Mutating a minibinder against a bacterial coil-containing protein

The starting design was a 77-residue minibinder that laid two helices and their connecting loop against a largely helical bacterial target, Coil containing protein.

Target sequence: MSEEVIKELEQRMAEIETLKSELWEQGQYDPMMEAEYWDCQIVIKQMKEGDQADVSDLEQKKHNGMIAAQQQIHKAAQEKK

Starting design: MSLIEENRRRSAELLAKAYVRYRRESSPAAKRRLTEHVVTAAFASGSEDELRDDLAELPPDERRAFEAAFDRYRRAA

Folding the sequences together gives this model.
């Protein structure tokens, strides 16, 4: 398994964390950024452990993160009415 | 262009290049996950043409999977 692609995915996760923190301070949210962060971690685990890797905890975190972002978008839209 | 839109475009570019560069070393499950995210990000950012350029060297069956996903999103729009 190439460590180079894993390093690139970890680098992407770090970029998302920085951008997400900045956007959330501004009240901006994106479920797709949540999905990408966890999809990167899922892919890394699958590359390290193979297709049989247990990614159920990571998929739950992906789902929860996307829902939380969607709820914040919905709440922000209602407050602007 | 908003920061969110710019990030979605960067996601499509980076993940597509990672897919192409490392597809032979990636498990089938990892490739499927990358494909899904790449197409979603490219469609959301309007960067489908750039993605096609990044994917041009893939075998036809892999290119067809990406094109089928684009067609689904295009019809839904």
């Amino acid at each position: 398994m190439s460590e180079e692609v894993i390093k690139e995915l970890e680098q992407r996760m770090a970029e998302i964390e920085t951008l997400k923190s900045e956007l959330w301070e501004q009240g901006q949210y994106d479920p797709m950024m949540e999905a990408e962060y966890w999809d990167c971690q899922i892919v890394i685990k699958q590359m390290k452990e193979g297709d049989q890797a247990d990614v159920s905890d990571l998929e739950q975190k992906k789902h929860n993160g996307m829902i939380a972002a969607q709820q914040q978008i919905h709440k922000a839209a209602q407050e602007k009415k | 262009m908003s920061l969110i839109e710019e990030n979605r475009r960067r996601s499509a570019e980076l993940l597509a290049k990672a897919y192409v560069r490392y597809r032979r070393e990636s498990s089938p499950a990892a490739k499927r996950r990358l494909t899904e995210h790449v197409v979603t990000a490219a469609f959301a950012s309007g960067s489908e043409d750039e993605l096609r350029d990044d994917l041009a060297e893939l075998p036809p069956d892999e290119r067809r999977a990406f094109e089928a996903a684009f067609d689904r999103y295009r019809r839904a729009a």

Binder helix 1 ran past target D30, R12 and E8, the loop reached target D51, and helix 2 stretched from target M47 to M32. All structures and binding effects described here were predicted by computation, not measured. Each trial was compared with the reference, the best design up to that point.

Trial 1 made E25Q in helix 1, where the glutamate rested against target S2. Predicted binding was reduced. The glutamine only grazed target M1 and S2, suggesting a looser fit at this edge.

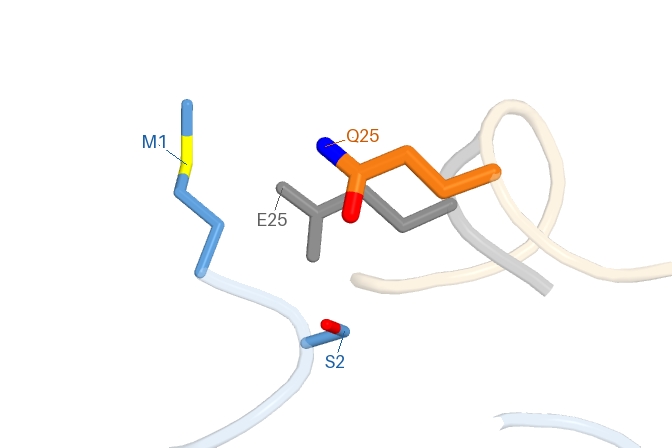
E25Q near target M1 and S2, with the old side chain gray, the new one orange and target residues blue. Only one of the repeated predictions is pictured each time, with dashes for its possible hydrogen bonds; the text counts only contacts that most of the models share.

Trial 2 made N7G/A41G. Binder N7 had hydrogen-bonded to target R12 and touched target L19, while binder A41 brushed target M32. Predicted affinity fell. Of these contacts, only a backbone hydrogen bond to R12 survived, and the binder shifted. Lost side-chain contacts or glycine's tendency to loosen helices could have been responsible.

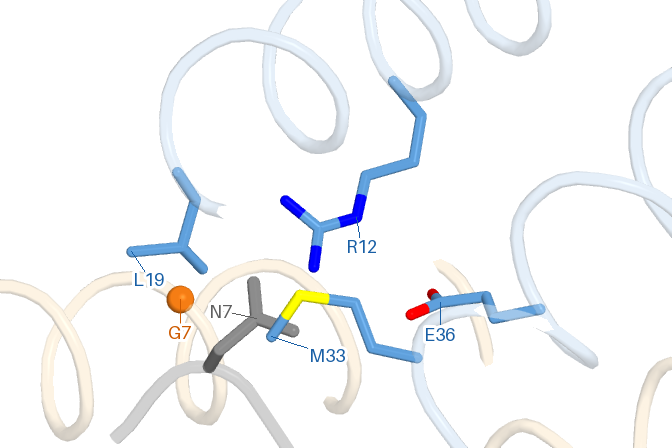
N7G with target R12, L19, M33 and E36.

Trial 3 made H37K in helix 2, where histidine touched target A35 and E36 and hydrogen-bonded to target D39. This was predicted to weaken binding. Lysine formed salt bridges with target D39 and E59 but approached the positive target K62. The binder moved and lost its salt bridge to target E8, so the costs apparently outweighed the new pairings.

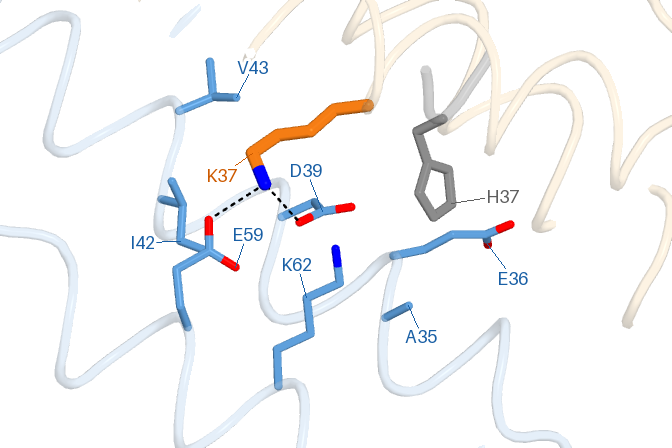
H37K with target E36, D39, E59 and K62.

Trial 4 replaced the same histidine through H37M. Predicted binding improved, and this design became the reference. Methionine lay against target D39 and C40, suggesting that a flexible nonpolar chain suited this spot despite the surrounding acids.

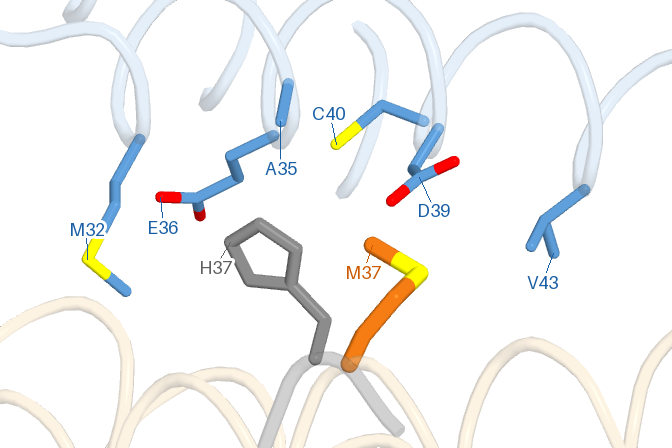
H37M with target E36, D39 and C40.

Trial 5 made R10K in helix 1, where arginine paired with target E15 close to target R12. Predicted binding was essentially unchanged, and the mutation was not kept. Lysine reproduced both the salt bridge and the nearby like charge, which probably explained the tie.

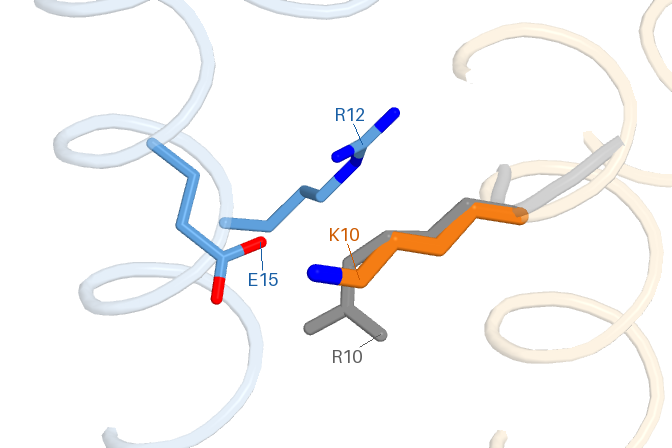
R10K with target R12 and E15.

Trial 6 combined E6R/M37I/A41L. Of the old binder residues, only M37 had steady contacts, with target D39 and C40. Predicted affinity fell sharply. In a shifted pose, isoleucine met target L9 and V43, leucine met target E36, and hydrogen bonds to target D51 disappeared. Reshaping helix 2's face may have unseated the binder, though no single mutation could be blamed.

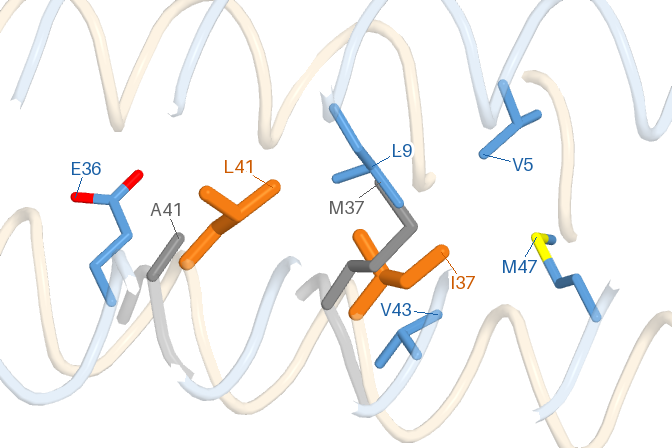
M37I/A41L with target L9, E36 and V43, the old binder overlaid on the new pose.

Trial 7 made L3H/E6R in helix 1. Binder L3 touched target L19 and L23, while binder E6 had no lasting partner. The pair was predicted to strengthen binding and was carried forward. Histidine retained only the L19 contact, arginine found none, and binder S27 gained a hydrogen bond to the backbone of target Q46. These contacts did not clearly explain the gain.

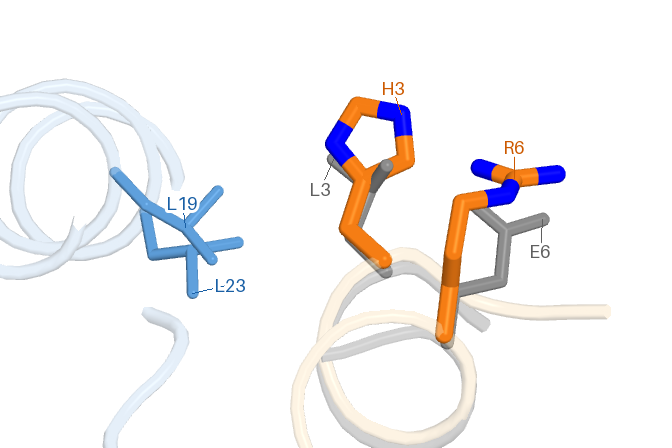
L3H/E6R with target L19 and L23.

Trial 8 made A18L in helix 1, where alanine just reached target V5. This was predicted to be highly damaging. Leucine found no stable contact, the binder shifted, and binder I4 and R8 lost hold of target D30. The larger side chain may not have fitted this pose.

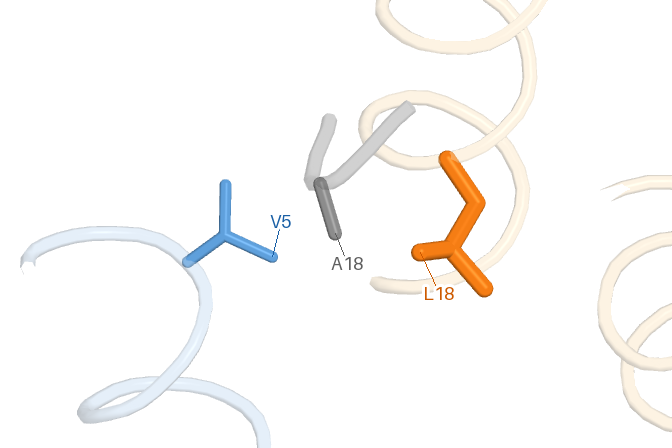
A18L with target V5.

Trial 9 made N7D/E25Q. Binder N7 engaged target R12 and L19, and binder E25 grazed target M1 and S2. Predicted binding was reduced. Aspartate formed a salt bridge with R12 but left L19 and sat near the negative target E15; glutamine skimmed S2. Since E25Q had been unfavorable alone, the aspartate was not necessarily at fault.

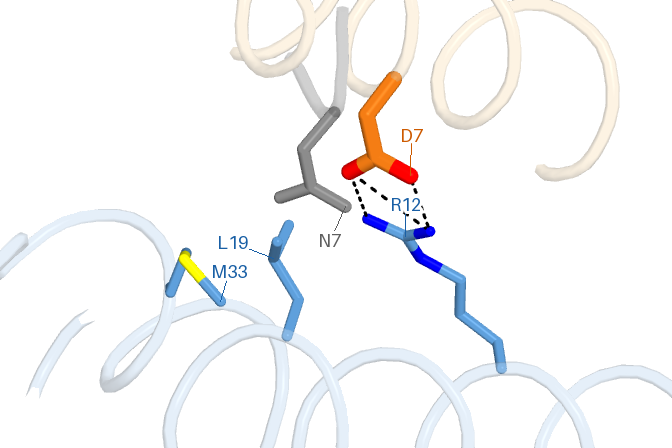
N7D with target R12, L19 and M33.

Trial 10 made H3G/R8K, where histidine touched target L19 and arginine formed a salt bridge with target D30. The pair was predicted to impair binding. Glycine scarcely reached target L19 and L23, and lysine lost the salt bridge despite keeping the charge. Either loss could have mattered.

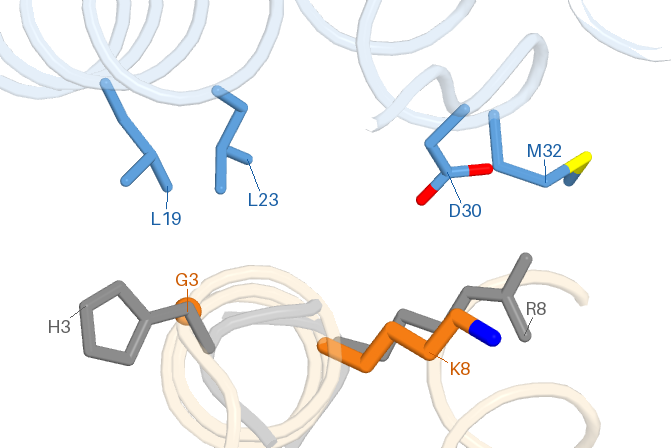
H3G/R8K with target L19, L23 and D30.

Trial 11 combined N7W/E25D/A44W. The asparagine had engaged target R12 and L19, the glutamate had brushed target M1 and S2, and the alanine had rested on target M32. Predicted affinity dropped steeply. No reliable arrangement of the complex emerged, so crowding by the tryptophans remained only a guess.

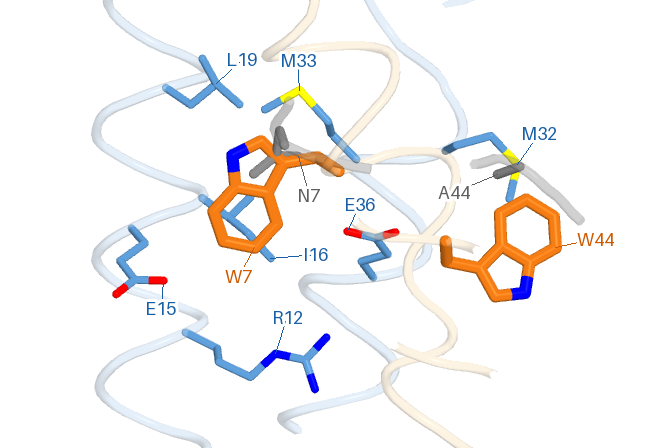
N7W/A44W with target R12, L19 and M32.

Trial 12 made L14F/E25K/M37L. Binder L14 lay against target R12, binder E25 near target M1 and S2, and binder M37 against target D39 and C40. Predicted binding was greatly reduced. Phenylalanine touched target E8, L9 and R12, lysine touched target M1, and leucine traded target C40 for E36. Binder L34 lost target V43, hinting at poorer seating of helix 2, but the cause was not isolated.

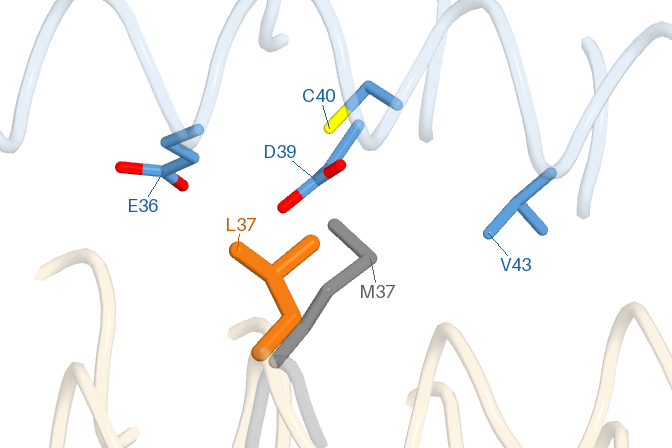
M37L with target E36, D39, C40 and V43.

Trial 13 made H3R/E25Q/S26M. The histidine touched target L19, the glutamate grazed target M1 and S2, and the loop serine had no steady partner. Predicted affinity rose, and all three mutations entered the reference. Arginine formed a salt bridge with target E22 and leaned on target L23, glutamine met target S2, and methionine settled against target M47. Given E25Q's earlier showing, the new charge pair or the nonpolar loop contact seemed the likelier source of the gain.

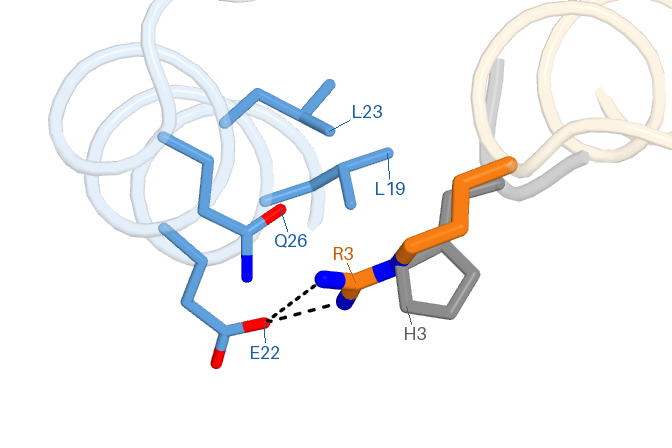
H3R with target L19, E22 and L23.

Trial 14 made N7D/E13R/T40S. Binder N7 engaged target R12 and L19, binder E13 had no lasting contact, and binder T40 brushed target M32. The set was predicted to be tolerated, without displacing the reference. Aspartate paired with R12 and kept L19, while the other positions gained no contacts. Nearness to the negative target E36 and loss of binder S11's hydrogen bond to R12 may have offset the salt bridge.

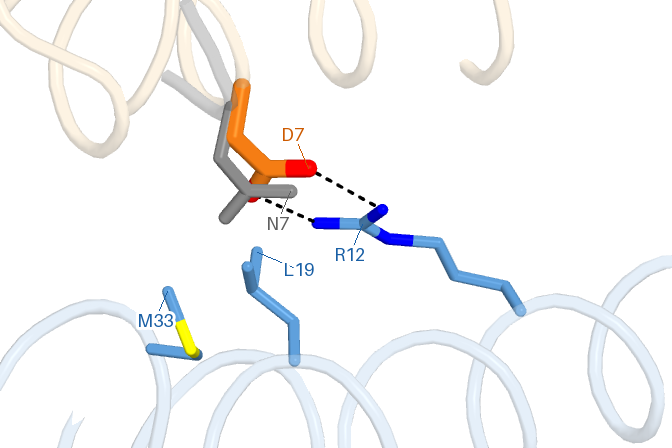
N7D with target R12, L19 and M33.

Trial 15 made N7D/A18L, changing the same asparagine and an alanine that now grazed target E8. Predicted binding was about the same, and the reference stood. Aspartate again paired with target R12, near the like charges of target E15 and E36, while leucine lay against target E8 and L9. The contrast with trial 8 suggested that room for leucine depended on the surrounding sequence.

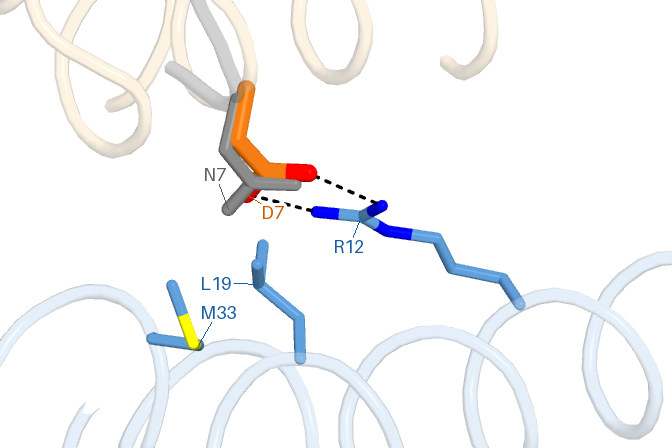
N7D with target R12, L19 and M33.

Trial 16 made R8Y, replacing the arginine paired with target D30. This was predicted to weaken binding severely. Tyrosine hydrogen-bonded to D30 and the backbone of target M33 and touched target M32, but the salt bridge vanished, as did binder S11's hydrogen bond to target R12. The added contacts apparently could not make up for those losses.

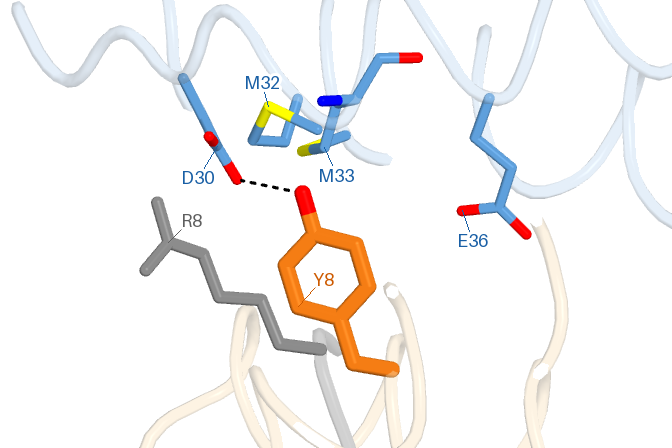
R8Y with target D30, M32 and M33.

The best design came from trial 13 and carried L3R/E6R/E25Q/S26M/H37M. Its interface was confidently modelled, and its predicted binding was greatly improved over the start.

Final design: MSRIERNRRRSAELLAKAYVRYRRQMSPAAKRRLTEMVVTAAFASGSEDELRDDLAELPPDERRAFEAAFDRYRRAA

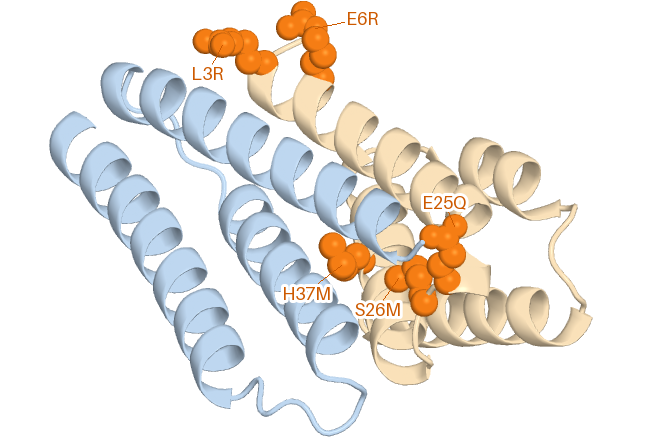
The final complex, with the target pale blue, the binder pale orange and side chains that differ from the start as orange spheres.

Overall, the predictions favored positive side chains along helix 1, facing the target's acids: binder R3 with target E22, R8 with target D30, arginine or lysine at 10 with target E15, and R21 with target E8. Target R12 suited a small polar partner at binder position 7, asparagine or, in some combinations, aspartate. Methionine at binder position 37, against target D39 and C40, was the only gain isolated by a single mutation, while binder M26 offered a plausible nonpolar partner for target M47. Binder S11 and S27 supplied hydrogen bonds and binder R33 bridged target D39 and E59, but these, like R21, were never varied.

The predictions argued against tyrosine at binder position 8, lysine at 37 and E25Q on its own, and made bulk at 18 a risk. Combinations that put glycine or tryptophan into the contacting helices, or branched side chains at 37, also fared poorly. New contacts often brought no predicted benefit when established ones were lost in exchange.